Designing an antibody Fv against a DUF2158 protein

The target was a small DUF2158 domain-containing protein from Gammaproteobacteria. Its site spanned strands and adjoining loops, mixing hydrophobic side chains with glutamines and charged residues.

Target sequence: MIEERKAKFQVGDIVKLNAGGPDMAIKQLYAGNVPTSFKGQYRCQWFAGKKLDFGDFPEESLIPASKQEASSES

Starting Fv: VH: QVQLVQSGAEVKKPGASVKVSCKAFGYTFTNYMIHWVRQAPGQGLEWVGWIYPGEDITNYAQKFQGRVTMTRDTSISTAYMELSRLRSDDTAVYYCARGDFVQFYLDIWGQGTMVTVSS VL: DIQMTQSPSSVSASVGDRVTIACRASESLYGNINWYQQRPGKAPQLLIYAASNLQSGVPSRFSGSGSGTDFTLTINSLQPEDFATYYCQQEHTGTLTFGGGTKLEIK

Predicted complex (target, then binder):
Amino acid sequence: MIEERKAKFQVGDIVKLNAGGPDMAIKQLYAGNVPTSFKGQYRCQWFAGKKLDFGDFPEESLIPASKQEASSES
Amino acid sequence: QVQLVQSGAEVKKPGASVKVSCKAFGYTFTNYMIHWVRQAPGQGLEWVGWIYPGEDITNYAQKFQGRVTMTRDTSISTAYMELSRLRSDDTAVYYCARGDFVQFYLDIWGQGTMVTVSS
Amino acid sequence: DIQMTQSPSSVSASVGDRVTIACRASESLYGNINWYQQRPGKAPQLLIYAASNLQSGVPSRFSGSGSGTDFTLTINSLQPEDFATYYCQQEHTGTLTFGGGTKLEIK
Repeated sequence: MIEERKAKFQVGDIVKLNAGGPDMAIKQLYAGNVPTSFKGQYRCQWFAGKKLDFGDFPEESLIPASKQEASSES
Repeated sequence: QVQLVQSGAEVKKPGASVKVSCKAFGYTFTNYMIHWVRQAPGQGLEWVGWIYPGEDITNYAQKFQGRVTMTRDTSISTAYMELSRLRSDDTAVYYCARGDFVQFYLDIWGQGTMVTVSS
Repeated sequence: DIQMTQSPSSVSASVGDRVTIACRASESLYGNINWYQQRPGKAPQLLIYAASNLQSGVPSRFSGSGSGTDFTLTINSLQPEDFATYYCQQEHTGTLTFGGGTKLEIK
């Protein structure tokens, strides 16, 4: 029996690399062998200076970003 | 309530420039992208580019690189698109539209500005 | 450099009909298709975002589905106000592309 991997994050969540780096928005979850599954990778986007940049990251490298005192959490 | 209001129609000669304005109402202007999309008579929609007013960051379709400049004035919640070296095939209705930062859907559209380029 | 192929380019239908419009991407997309309705002489309006999510105020007779390269917009039980042109739109790396449009006409 193959158990489906449950994503920790969803589109729009703000994350960062556990090794450091900028805050990034989750843009997309990558599917595994079944189109509705999750293979443990995300596409993220962020501003790198004056450009919008994108990268693909394994779930294990991502943690929730430190909050910027969002109104709902303050 | 939330709306985008564009400047009026323009008639230009080939080689001239045009600057279209797009004023935002009812939302925080700096939190969303403003896209520009044009539509030639009887034709489909063509994406020109976007500006992110909060960071003054732009991205242009390759076809328009070097001829388009998108700017904004955050004090009056207004975005601008300037297209230079106009030619007859630039004749179109130019729309501005508010875009989502993550999923890039265009949920609020201006009424459009007709730009006619004729000799 | 993603190309969007939209089909059919036009369709004639009657009030009450079910209509399906297709959009195909040249590369695989993970739910990054948005759909718009444009009535003659009007600006486009968002119908569906991220393949299947209805925009606020859009009637439930509209639905979207698909993944990868193949996406559809379905209108169940056409109403008179649905006769318009429909566009799909994708985004890849901050660059947008629209499909060529599908004109839905009354039979």

All structures and outcomes here were computed rather than measured, so real binding may differ. Numbering is sequential along each chain. Binder residues are marked VH or VL, and unmarked residues belong to the target. Each trial mutated the parent, meaning the best design up to that point.

1. Following VL Y30W + VL E91F, the predicted complex was far less stable. In the parent, VL Tyr30 lay against Gln28, and VL Glu91 formed a salt bridge with Lys27. The variant could not be placed reliably. Replacing a lysine's charge partner with a bulky hydrophobic ring was a plausible cost, but the two mutations could not be separated.

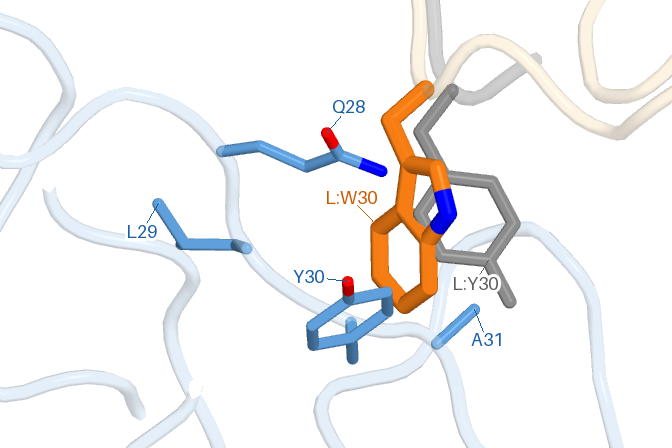
VL Y30W laid onto the parent's pose, with the old side chain gray, the new one orange, and target Gln28, Leu29, Tyr30 and Ala31 blue. Only one of the repeated predictions is pictured each time, with dashes for its possible hydrogen bonds; the discussion ignores those that don't recur across predictions.

2. For the VL N32G + VL T93G variant, the predicted verdict was an impaired binder. VL Asn32 in CDR-L1 had no lasting contact, while VL Thr93 in CDR-L3 rested on Phe54. The new binding geometry was uncertain. Glycine has no side chain, so the pair may have removed that packing and loosened both loops.

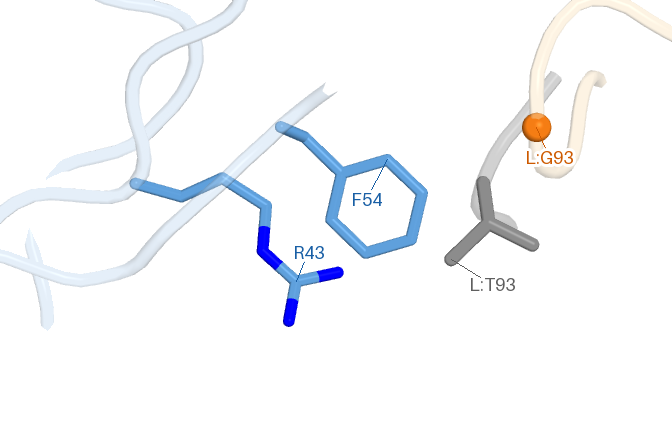
VL T93G with target Arg43 and Phe54.

3. VH Y52I + VH F104S, within the binding region, was predicted to disfavor binding strongly. VH Tyr52 in CDR-H2 had packed against Phe47, and VH Phe104 in CDR-H3 had only grazed Lys27, Gln45 and Leu52. No dependable pose emerged. Losing both rings may have cost direct packing as well as support for the loops.

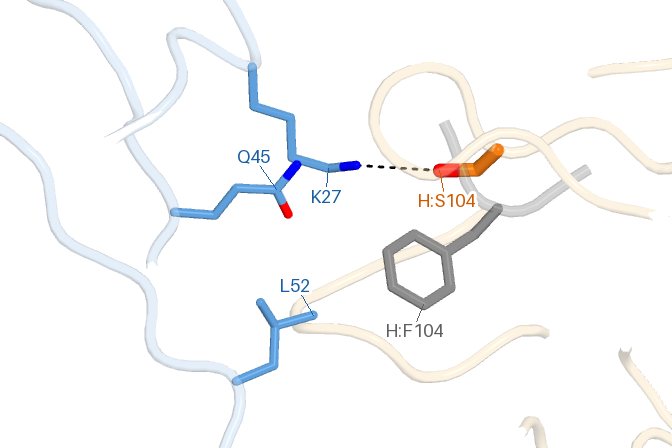
VH F104S with target Lys27, Gln45 and Leu52.

4. Following VL Y30W + VL G94V, the modelled complex was less stable. The parent's VL Tyr30 met Gln28, while VL Gly94 in CDR-L3 brushed Leu52 and Phe54. The variant's placement was unresolved, so a poor fit of the larger ring or the branched valine remained conjecture.

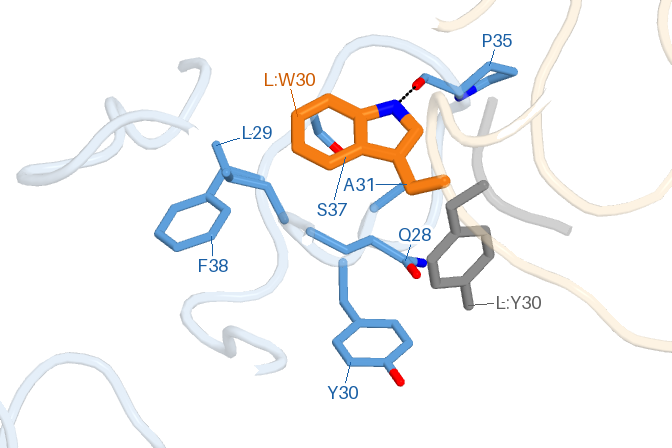
VL Y30W with target residues including Gln28, Tyr30, Pro35 and Phe38.

5. For VH Q103W + VL Y30T, the predicted verdict was a severely impaired binder. VH Gln103 in CDR-H3 had leaned on Val11, and VL Tyr30 on Gln28. Enlarging one side chain while shrinking the other may have spoiled the fit, though no trustworthy pose showed how. The starting design remained the parent.

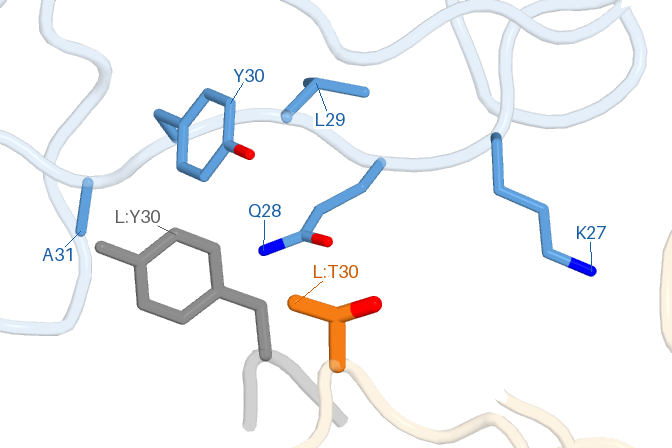
VL Y30T with target Lys27 through Ala31.

6. VH F101W + VL G94H, in the two CDR3 loops, was predicted to favor binding. VH Trp101 kept the phenylalanine's packing with Ala25, Gln45, Phe47 and Leu52, and its backbone hydrogen bond to Gln45. Where glycine had hardly reached the target, VL His94 hydrogen-bonded to Gln45 and the Leu52 backbone and lay against Leu52, Asp53 and Phe54. Elsewhere, VH Ile57 reached Lys51 and VH Val102 reached Ala25. Histidine's polar ring seemed suited to this mixed surface, although neither mutation was tested alone. Both were carried forward.

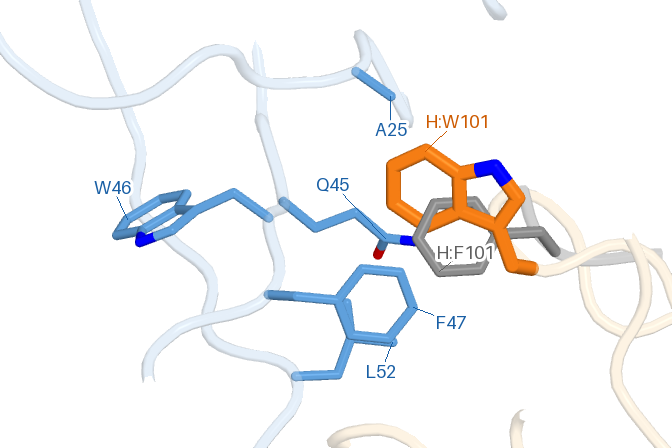
VH F101W with target Ala25, Gln45, Trp46, Phe47 and Leu52.

7. Following VH I57V + VH G99S + VL E91D, the predicted complex was more stable. VH Val57 in CDR-H2 preserved packing with Phe47, Lys50 and Lys51, and VH position 99 made no steady contact in either form. The shorter VL Asp91 exchanged the Lys27 salt bridge for a backbone hydrogen bond. VH Trp101 gained Trp46, and VL Asn32 and VL His92 bonded to Gln28, while VH Phe104 lost Leu52. These scattered changes suggested that the interface had resettled. This variant became the parent.

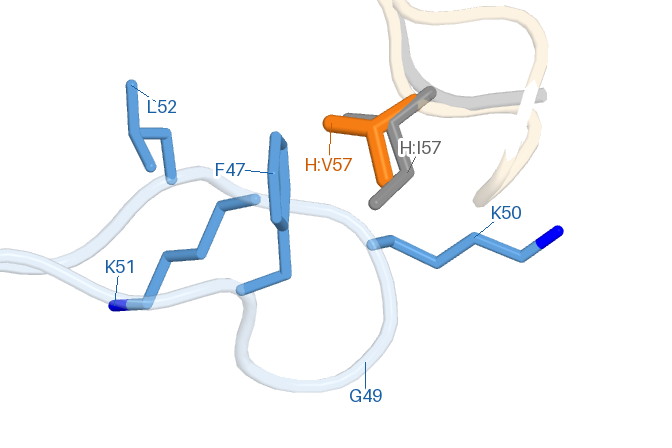
VH I57V with target Phe47 and Gly49 through Leu52.

8. For VH W50S + VL L29V, the computed verdict was an impaired binder. VH Trp50 in CDR-H2 had covered Leu52, a contact serine did not maintain, and VL Val29 gave up leucine's faint touch on Gln28. VH Val102 gained a backbone hydrogen bond to Gln45, but VH Trp101 lost Trp46. Removing a large ring from a hydrophobic partner seemed the likelier cost.

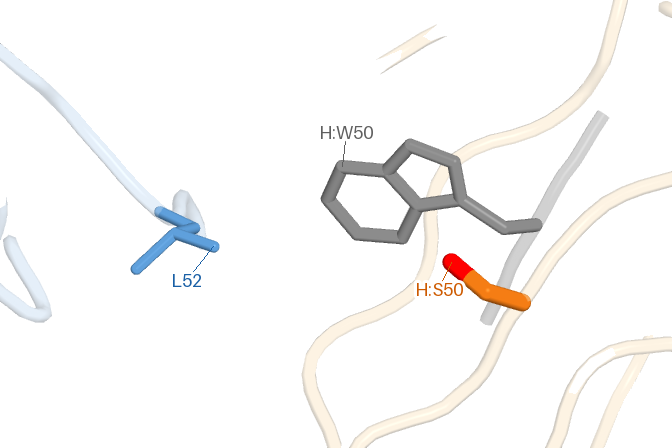
VH W50S with target Leu52.

9. VH E55L + VL L29V, in CDR-H2 and CDR-L1, was expected to favor binding. VH Leu55 sat against Phe47, as the parent's glutamate had, plausibly giving that ring a better nonpolar neighbor. VL Val29 again had no stable contact, and VH Val102 again gained its backbone bond to Gln45. Since trial 8 shared the VL mutation, the opposite outcomes pointed to the differing VH mutations. Both changes entered the parent.

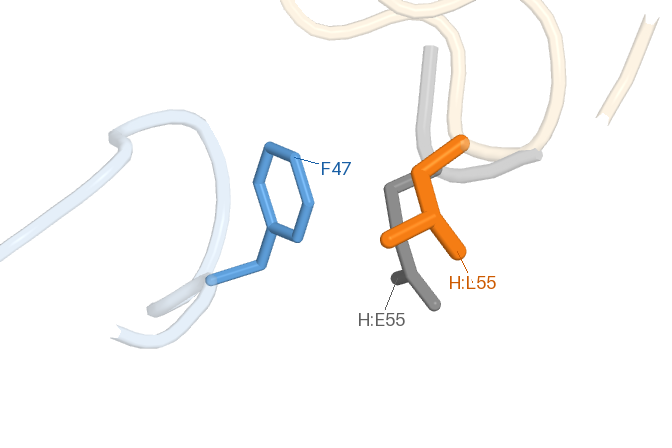
VH E55L with target Phe47.

10. Following VL G31D + VL N32G, the modelled complex was more stable. Within CDR-L1, the hydrogen bond to Gln28 passed from VL Asn32 to VL Asp31, at a previously unengaged position, and VL Gly32 only skimmed that glutamine. VL Tyr30 left Gln28, while VL Val29 gained a backbone bond to it. VL His92 now met target Tyr30, and framework VL Ser67 met Pro35. Moving the glycine may have let the loop settle differently. The pair was kept, although VL N32G had been part of a setback in trial 2.

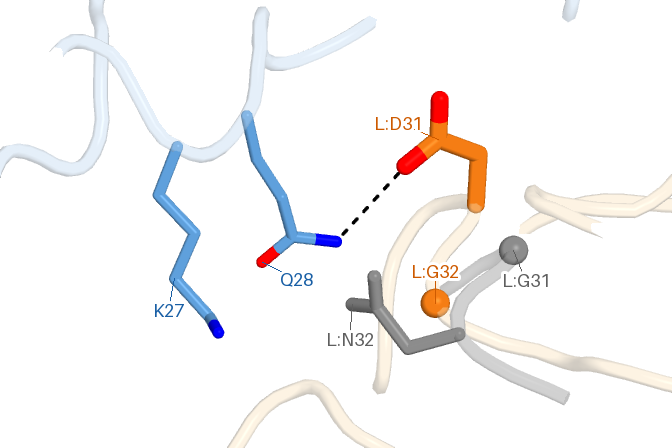
VL G31D + VL N32G with target Lys27 and Gln28.

11. For VL Y30T + VL D31E, the predicted verdict was a greatly impaired binder. VL Thr30 still touched target Tyr30 and added a hydrogen bond to Gln28, but VL Glu31 lost the aspartate's bond there. Also gone were the bonds from VL Val29 to Gln28 and VL His94 to Gln45, and the VL Ser67 contact with Pro35. With charge unchanged, the longer acid or the missing ring probably upset the geometry.

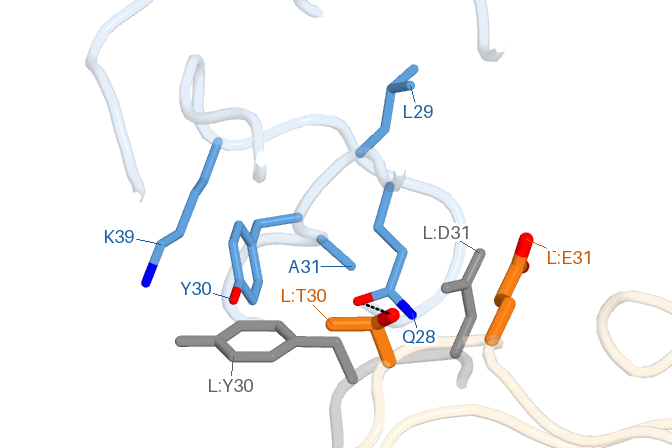
VL Y30T + VL D31E with target Gln28 through Ala31 and Lys39.

12. VH T28S + VH V102Q + VL H94Q, within the binding loops, was predicted to disfavor binding. VH position 28 in CDR-H1 stayed unengaged. VH Gln102 kept valine's backbone bonds and Ala25 contact but no longer packed against Lys27. VL Gln94 retained the bond to Gln45 but lost the one to the Leu52 backbone. Each glutamine thus reproduced only part of its predecessor's role, and either loss could have mattered.

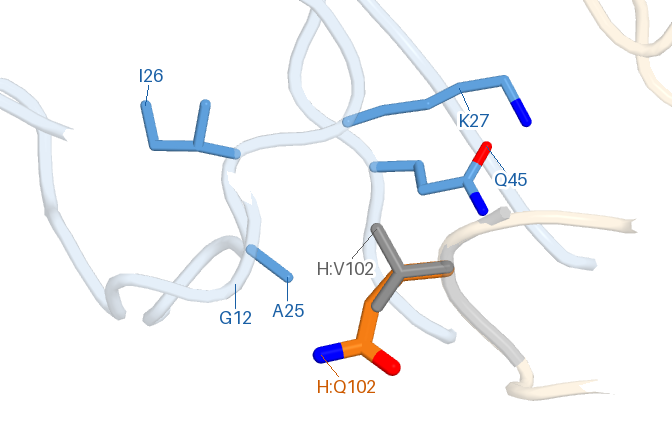
VH V102Q with target residues including Ala25, Lys27 and Gln45.

13. Following VH V102I + VL S52T, the predicted complex was about equally stable. Isoleucine matched valine's packing with Ala25 and Lys27 and its backbone bonds to Lys27 and Gln45. VL position 52 in CDR-L2 had no persistent contact before or after, and VH Trp101 lost Trp46. A slightly larger branched residue appeared tolerable at VH position 102, but the parent was retained.

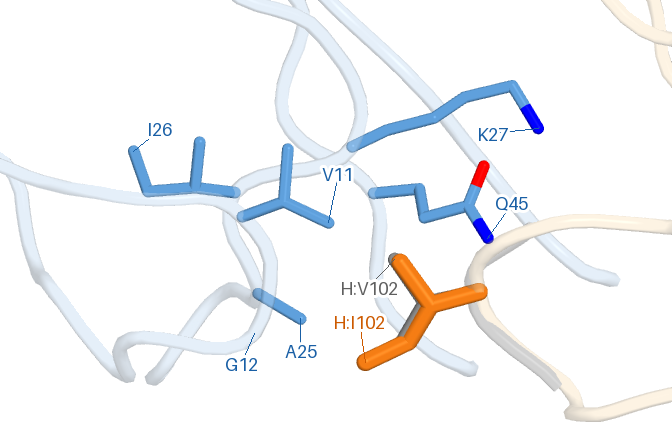
VH V102I with target residues including Val11, Ala25, Lys27 and Gln45.

14. For VH Y52V + VH T58P, the computed verdict was an impaired binder. VH Val52 still reached Phe47, and VH Pro58, like the threonine, had no steady target partner. However, VH Val57 lost Phe47 and Lys51, and VH Val102 lost Ala25, although VL His94 picked up Asp53. The smaller side chain or proline's constrained backbone may have reshaped CDR-H2.

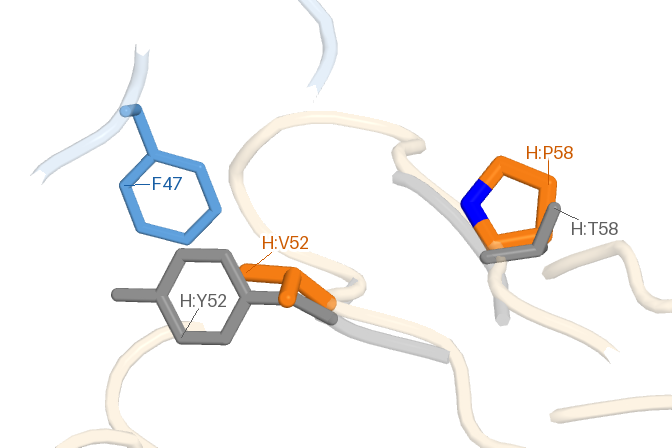
VH Y52V + VH T58P with target Phe47.

15. VH Y52F + VH W101Y, within the binding region, had a roughly neutral influence on predicted binding. VH Phe52 held Phe47 without the tyrosine hydroxyl. VH Tyr101 kept Phe47 and the backbone bond to Gln45 but shed tryptophan's other packing. VH Val102 lost Ala25 and its bond to Gln45, while VL Tyr30 gained a hydrogen bond to Lys39. The contacts did not explain why these losses cost so little. The parent stayed unchanged.

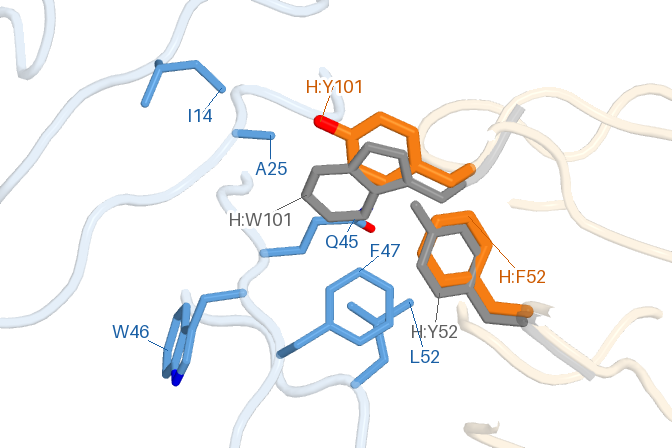
VH Y52F + VH W101Y with target residues including Ala25, Gln45, Phe47 and Leu52.

16. Following VH V102I + VL Y30R, the modelled complex was less stable. VH Ile102 again preserved valine's contacts. VL Arg30 lay against target Tyr30, as the tyrosine had, but brought a positive charge close to Lys39. Because the isoleucine had appeared tolerable in trial 13, charge repulsion was the more likely explanation. Neither mutation was kept.

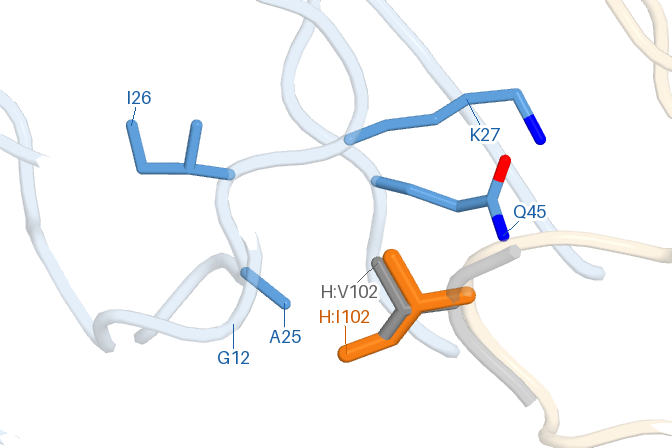
VH V102I with target Gly12, Ala25, Ile26, Lys27 and Gln45.

The best design overall came from trial 10. It carried E55L + I57V + G99S + F101W in VH and L29V + G31D + N32G + E91D + G94H in VL. Its interface was modelled with confidence, and its predicted binding was far better than that of the starting Fv.

Final Fv: VH: QVQLVQSGAEVKKPGASVKVSCKAFGYTFTNYMIHWVRQAPGQGLEWVGWIYPGLDVTNYAQKFQGRVTMTRDTSISTAYMELSRLRSDDTAVYYCARSDWVQFYLDIWGQGTMVTVSS VL: DIQMTQSPSSVSASVGDRVTIACRASESVYDGINWYQQRPGKAPQLLIYAASNLQSGVPSRFSGSGSGTDFTLTINSLQPEDFATYYCQQDHTHTLTFGGGTKLEIK

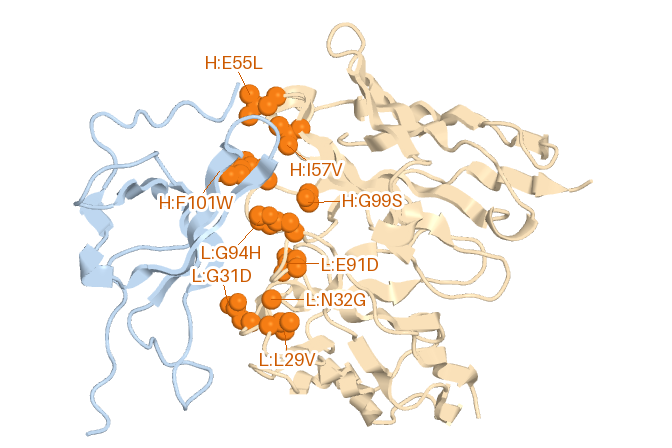
The whole final complex, with the target pale blue, the binder pale orange, and side chains that differ from the start as orange spheres.

Against this target, the predictions favored hydrophobic cover for Phe47 and Leu52, with aromatic rings at VH positions 50, 52 and 101 and aliphatic side chains at VH positions 55 and 57. Valine or isoleucine suited VH position 102, packing against Ala25 and Lys27 while CDR-H3 made backbone hydrogen bonds to Lys27 and Gln45.

In VL, they favored well-placed polar groups: histidine at 94 for Gln45 and the Leu52 backbone, aspartate at 91 beside Lys27, and aspartate at 31, followed by glycine, for Gln28. The unmutated VL His92 engaged Gln28 and Arg43, and VL Tyr30 rested on target Tyr30.

The predictions argued against stripping the VH rings, putting proline at VH position 58, lengthening VL Asp31 or placing positive charge near Lys39, and every variant that replaced VL Tyr30 fared worse. Since mutations always came in combination, these single-position preferences remained inferences.